# Mutating a minibinder against the ribonuclease P protein component

A lysine on one helix of the target, ringed by charged side chains from the binder, is the most distinctive residue of this site. The target is the ribonuclease P protein component from Bacillales, and the binder is a helical minibinder of 93 residues. Nothing here is measured in a lab: structures and outcomes alike are computed.

Target sequence: MKKEHRLRKNEDFQTVFKHGKSVANRQFVVYTFDRNDQDPSRFGLSISKKIGNAVTRNRIKRLVKEVIRHQLDHLPLGQDVVIIARKPVATMDFHDVNKSIHHVFRVAGLMNRNVRQSRS

Starting binder: MSREELIKKGKALLEKIKKEVKGKSKELKEKFDEAEKAFLNYVEAKFAGKPKKAEDEADGAILRFLDAVDDDEFHIVLLMMKVGDVLKELRKQ

Predicted starting complex, target first:
Amino acid sequence: MKKEHRLRKNEDFQTVFKHGKSVANRQFVVYTFDRNDQDPSRFGLSISKKIGNAVTRNRIKRLVKEVIRHQLDHLPLGQDVVIIARKPVATMDFHDVNKSIHHVFRVAGLMNRNVRQSRS
Amino acid sequence: MSREELIKKGKALLEKIKKEVKGKSKELKEKFDEAEKAFLNYVEAKFAGKPKKAEDEADGAILRFLDAVDDDEFHIVLLMMKVGDVLKELRKQ
């Protein structure tokens, strides 16, 4: 995932937690903060220690980052997003993670917004 | 919603979560107690005009609680996220 899409500063994480909207599915808790600008959206990952050991957590980080890279063209600009993986993610493969991230991003209003669908 | 109504809502949500964590793991109960205390401390600090440190502590305590919730207890996650929403609204007051 390119540097421009990484949320890295603790202050920026705190802004998302304090002022952003929160949504969840069974695998992920997601906080979204609309910066109201046209700069690239940024993503921060938090992987629960309950998910597993460091090897497992690093694998999940890689999977989530890869899923986000594949979905970038369908995501809006100007969003700061914190993604918290919950324990069920520990046994998921790329396909399962992709499906779950797509779902929670839709719940958050980030993905394939109905404005692109004539029948909505 | 008024500040007082928001505080009442937050306390009601916390009482509901308290019932849900009864009989659960020691860790979950400990993290709940931290989140409840941090919420009440934030309310007090807000009225005293010095909310920033208590605000940060409340955010942290909620996140640590969410991390402690087991995978089969997702409804508890949703309830605590509503407490977080109350904190966000209180910040605007």

Each trial makes one mutation in the binder and compares it with the baseline, the best design so far.

## Trial 1: Val77Ala

My read on Val77Ala is a loss in predicted affinity. Val77, on binder helix 4, only grazes target Val29 and Arg86, yet with alanine the complex has no reliable modelled arrangement. Even this marginal nonpolar contact may help seat the helix. Val77 stays.

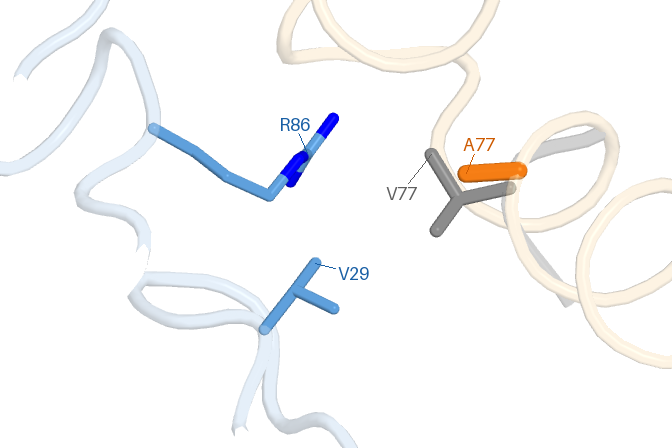
Val77Ala laid onto the baseline pose, with the old side chain in gray, the new one in orange, and target Val29 and Arg86 in blue. The close-ups each come from a single predicted structure, whose polar contacts are dashed; some don't hold up in repeat predictions, and the text doesn't count them.

## Trial 2: Lys88Asp

With Lys88Asp, interaction with the target is predicted to be disfavoured. Lys88, on helix 4, rests against target Lys18 and hydrogen-bonds to the backbone of target Gly20. The variant cannot be placed with confidence, plausibly because aspartate is shorter and cannot donate that bond. Lys88 is kept.

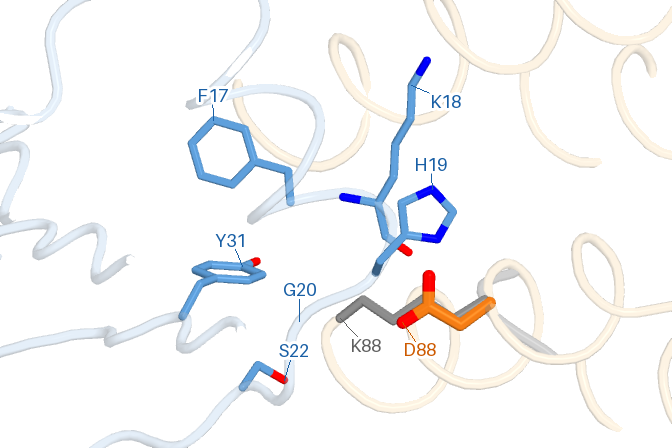
Lys88Asp laid onto the baseline pose, near target Lys18, His19 and Gly20.

## Trial 3: Leu78Lys

Leu78Lys is predicted to perform on par with the baseline. Neither side chain makes a lasting target contact from this helix 4 position, which probably explains why the added charge is tolerated. The baseline is unchanged.

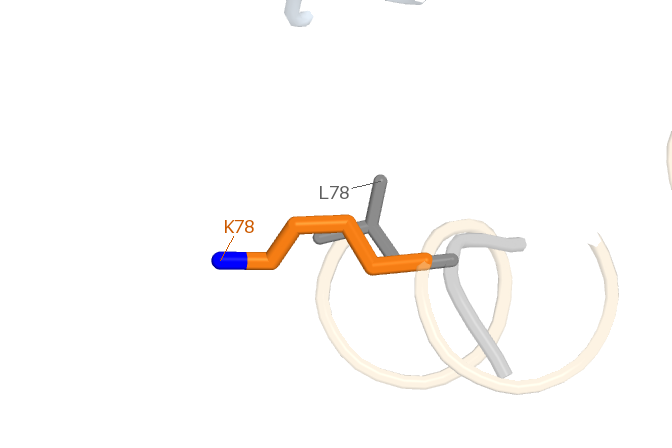
Leu78Lys, with no target residue close enough to draw.

## Trial 4: Asp71Val

Asp71Val reads as a loss in computed affinity. Asp71 lies in the loop before helix 4, against target Pro88, and the valine variant finds no dependable pose. The contact alone does not explain this, though a branched valine may suit the loop's shape poorly. Asp71 stays.

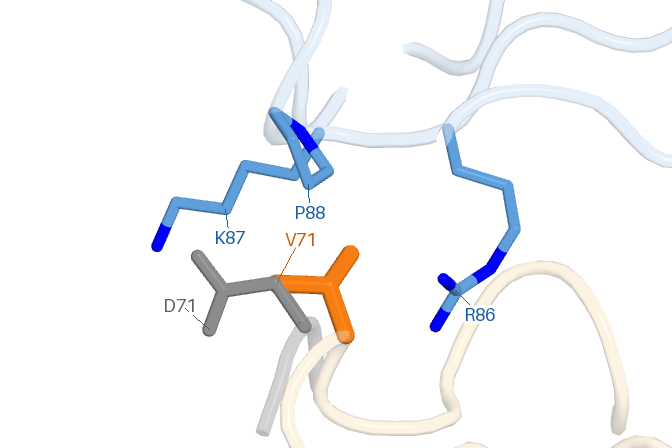
Asp71Val laid onto the baseline pose, beside target Arg86, Lys87 and Pro88.

## Trial 5: Leu63Lys

Leu63Lys is expected to disfavour binding. Leu63, on helix 3, nestles against target Phe17 and Tyr31, whereas lysine leaves the binder's placement uncertain. Burying a charge on this aromatic patch is the likely cost, and the mutation is dropped.

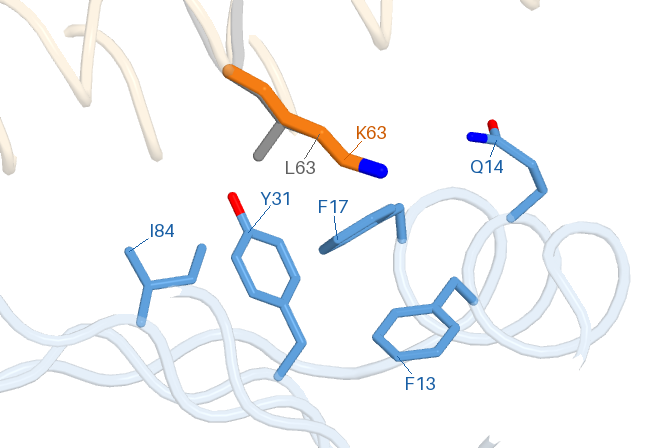
Leu63Lys laid onto the baseline pose, near target Phe17, Tyr31 and Ile84.

## Trial 6: Asp67Met

Asp67Met performs about as well as the baseline in the predictions. Asp67, on helix 3, hydrogen-bonds to target Ser48. Methionine instead lies against target Ser48 and Ile84, while binder Lys88 loses its contact with target Lys18. The gains and losses seem to cancel, and Asp67 stays.

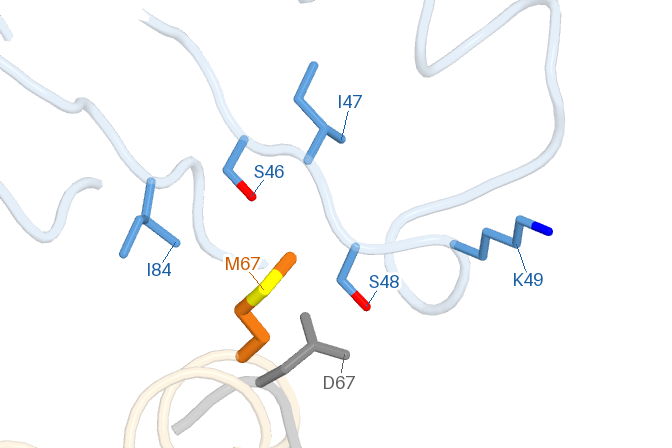
Asp67Met beside target Ser48, Lys49 and Ile84.

## Trial 7: Leu66Gln

My read on Leu66Gln is weaker predicted binding. Leu66, on helix 3, just brushes target Tyr31, but glutamine yields no convincing pose. So light a contact explains little; a hydrophobic side chain may also support the binder's own fold here. Leu66 is kept.

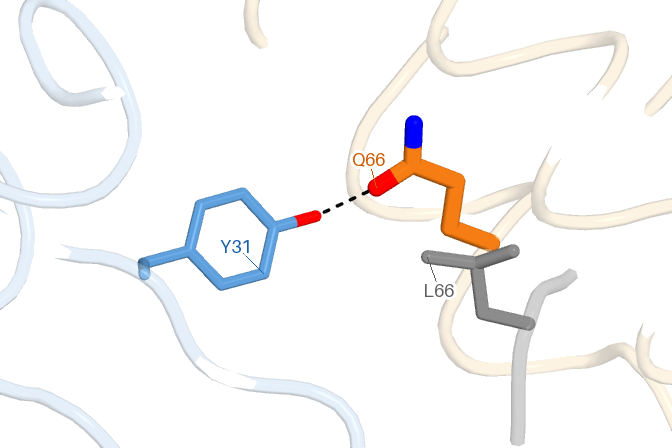
Leu66Gln beside target Tyr31.

## Trial 8: Phe74Tyr

Under Phe74Tyr, the modelled interaction is disfavoured. Phe74, on helix 4, presses against target Ala24, Asn25 and Arg26, and the tyrosine variant has no well-defined placement. The only addition is a hydroxyl, which may lack either room or a hydrogen-bond partner. Phe74 stays.

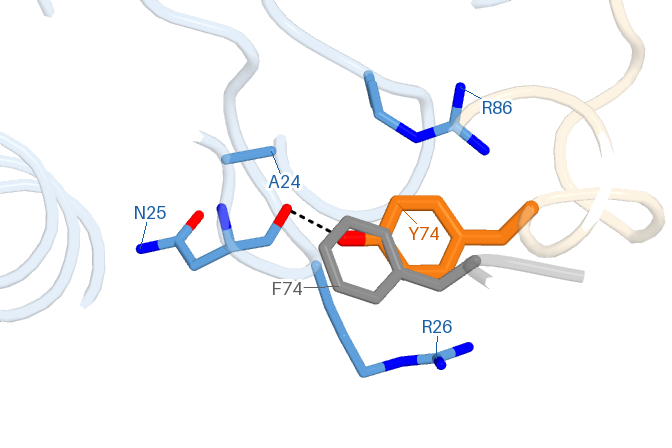
Phe74Tyr among target Ala24, Asn25, Arg26 and Arg86.

## Trial 9: Glu55Asp

Glu55Asp is predicted to perform better than the baseline. Glu55, on helix 3, lies against target Lys18 and forms a salt bridge with it. The shorter aspartate keeps the charge and the contact but loses the salt bridge, so the contacts do not explain the gain. Asp55 is carried forward.

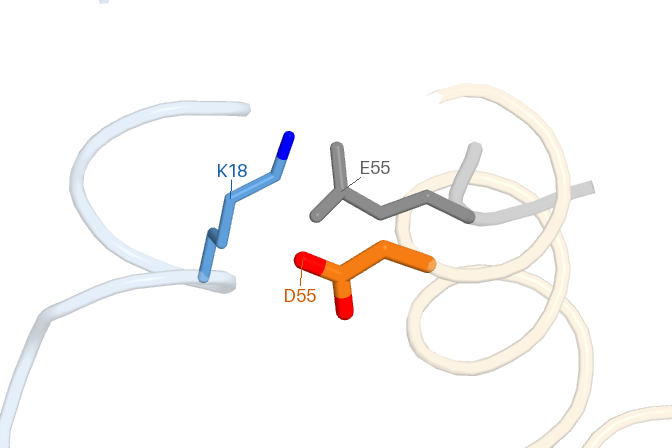
Glu55Asp beside target Lys18.

## Trial 10: Val77Leu

Val77Leu reads as a large gain in predicted affinity. Where valine only skims target Val29 and Arg86, leucine sits firmly against both, and binder Asp55 now forms a salt bridge with target Lys18. Alanine, valine and leucine rank in order of size, suggesting a gap that a longer nonpolar side chain fills. Leu77 joins Asp55 in the baseline.

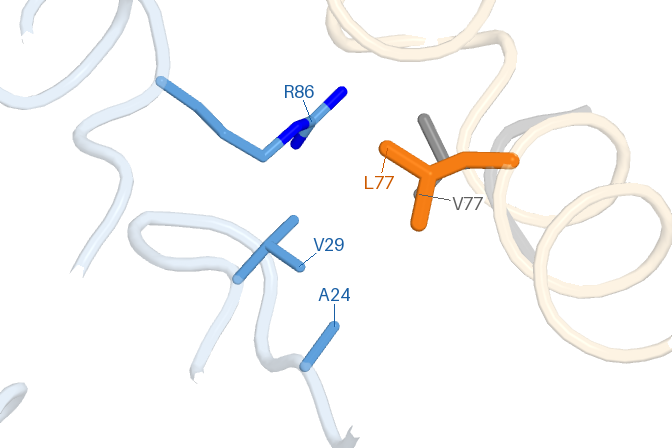
Val77Leu near target Ala24, Val29 and Arg86.

## Trial 11: Met81Asn

With Met81Asn, binding is predicted to be strongly disfavoured. Met81 reaches from helix 4 across target Ser22, Val23, Ala24 and Val29, all in strands. Asparagine gives no reliable pose, probably because a short polar side chain cannot cover this largely nonpolar surface. Met81 stays.

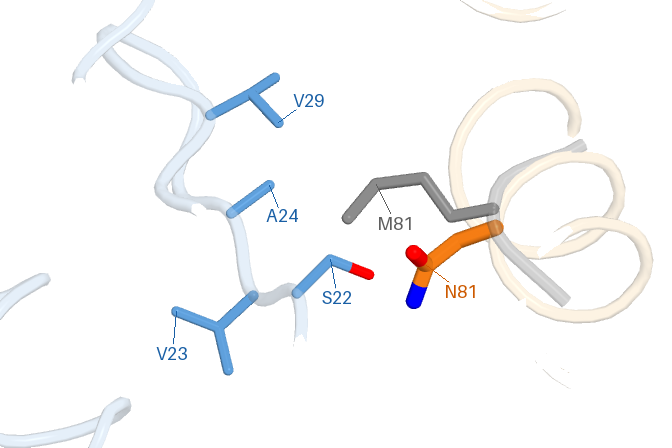
Met81Asn laid onto the baseline pose, over target Ser22, Val23, Ala24 and Val29.

## Trial 12: Asp59Val

Asp59Val far outperforms the baseline in the predictions. Asp59, on helix 3, hardly reaches target Phe17 and Lys18, while valine fits against both. A nonpolar group presumably suits the aromatic ring and the lysine's hydrocarbon stem better than a carboxylate does. The gain comes even though binder Asp70 loses its backbone hydrogen bond to target Arg86. Val59 joins the baseline.

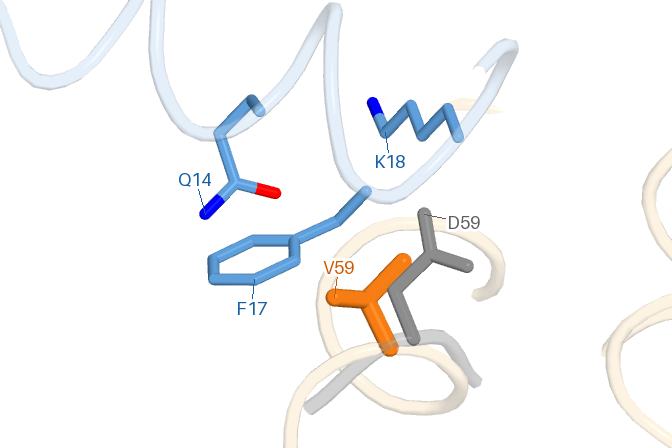
Asp59Val near target Gln14, Phe17 and Lys18.

## Trial 13: Glu27Gln

My read on Glu27Gln is no real difference in predicted affinity. Glu27, on helix 2, forms a salt bridge with target Lys50, whereas glutamine holds no steady contact. Binder Asp67 stops leaning on Lys50, but it and binder Ala68 gain backbone hydrogen bonds to that lysine, which may compensate. Glu27 stays.

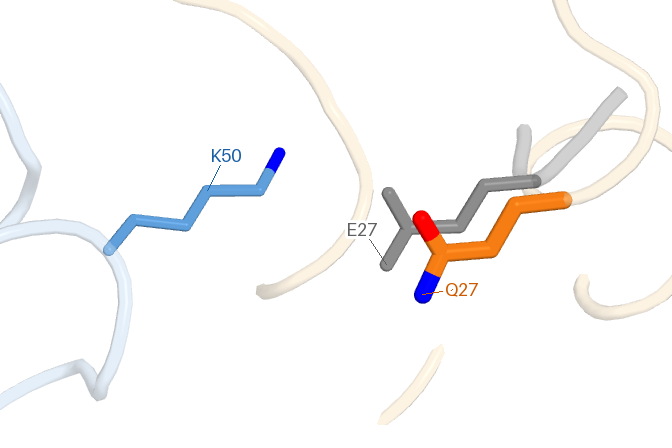
Glu27Gln beside target Lys50.

## Trial 14: Leu66Tyr

Leu66Tyr leaves the computed interaction essentially unaffected. Unlike the barely engaged leucine, tyrosine rests on target Tyr31 and hydrogen-bonds to it. Binder Asp70 regains its backbone bond to target Arg86, but binder Leu63 loses contact with Tyr31. This looks like an even trade, and Leu66 is kept.

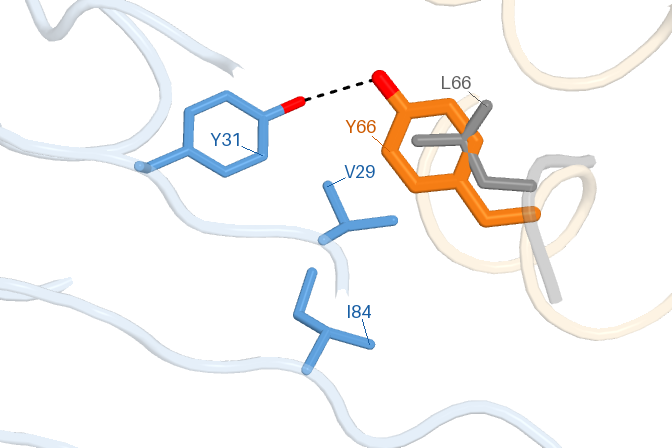
Leu66Tyr near target Val29, Tyr31 and Ile84.

## Trial 15: Leu63Phe

Leu63Phe is predicted to perform far worse than the baseline. Phenylalanine keeps the contact with target Phe17 but exchanges Tyr31 for Ile84, and binder Asp67 comes away from target Lys50. The ring may be too bulky to sit where leucine does. The mutation is dropped.

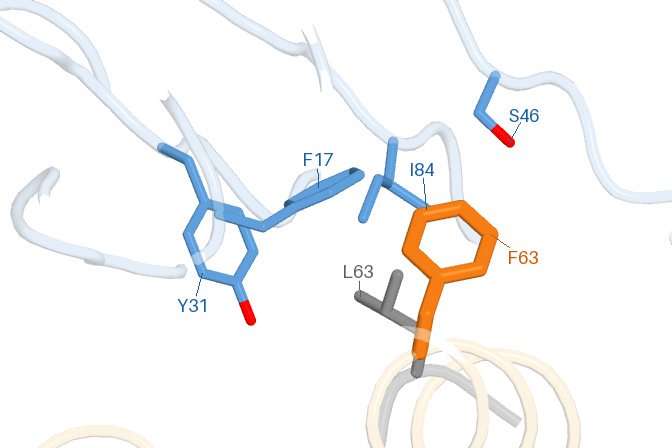
Leu63Phe among target Phe17, Tyr31, Ser46 and Ile84.

## Trial 16: Leu63Pro

Leu63Pro reads as a large loss in modelled affinity. Proline loses target Phe17 and only grazes Tyr31, and binder Lys88 loses its hydrogen bond to the backbone of target Gly20. Besides offering less nonpolar surface, proline probably distorts helix 3. Leu63 stays.

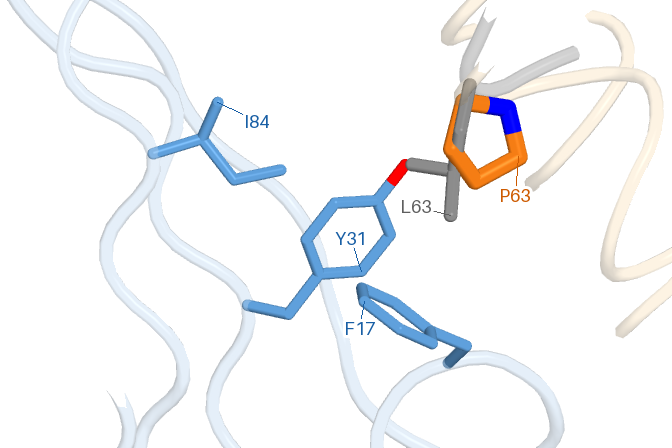
Leu63Pro near target Phe17, Tyr31 and Ile84.

## Glu55Asp/Asp59Val/Val77Leu

The best design overall is Glu55Asp/Asp59Val/Val77Leu. It ranks far above the start, and its interface is predicted with confidence.

Final sequence: MSREELIKKGKALLEKIKKEVKGKSKELKEKFDEAEKAFLNYVEAKFAGKPKKADDEAVGAILRFLDAVDDDEFHILLLMMKVGDVLKELRKQ

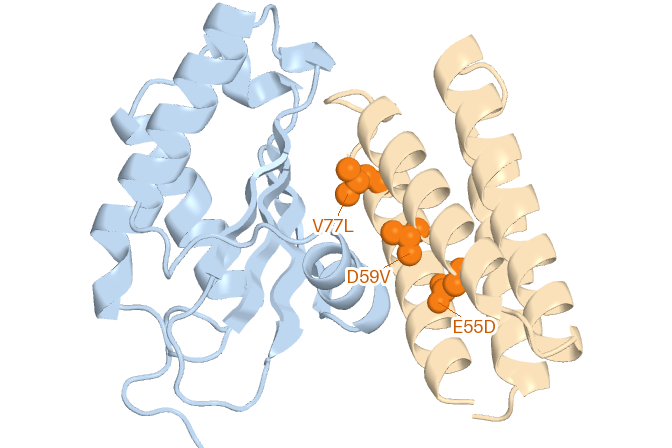
The whole final complex, with the target in pale blue, the binder in pale orange, and the Glu55Asp/Asp59Val/Val77Leu side chains as orange spheres.

## What this target wants from a binder

The predictions favour closely fitted nonpolar side chains on binder helices 3 and 4. On helix 3, Val59 covers target Phe17 and Lys18, and Leu63 spans target Phe17 and Tyr31. On helix 4, Phe74, Leu77 and Met81 cover the target's strands around Ala24 and Val29, with leucine preferred to smaller residues at position 77.

Around this core they favour polar residues in the binder: aspartate at 55 facing target Lys18, lysine at 88 bonding to the backbone of target Gly20, and aspartate at 71 beside target Pro88. Binder positions 27, 67 and 78 tolerate the substitutions tried, and position 66 accepts tyrosine, all without gain.

The predictions argue against a charge at binder position 59 or 63, phenylalanine or proline at 63, and a polar amide at 66 or 81. They also disfavour valine at 71, an added hydroxyl at 74 and a reversed charge at 88.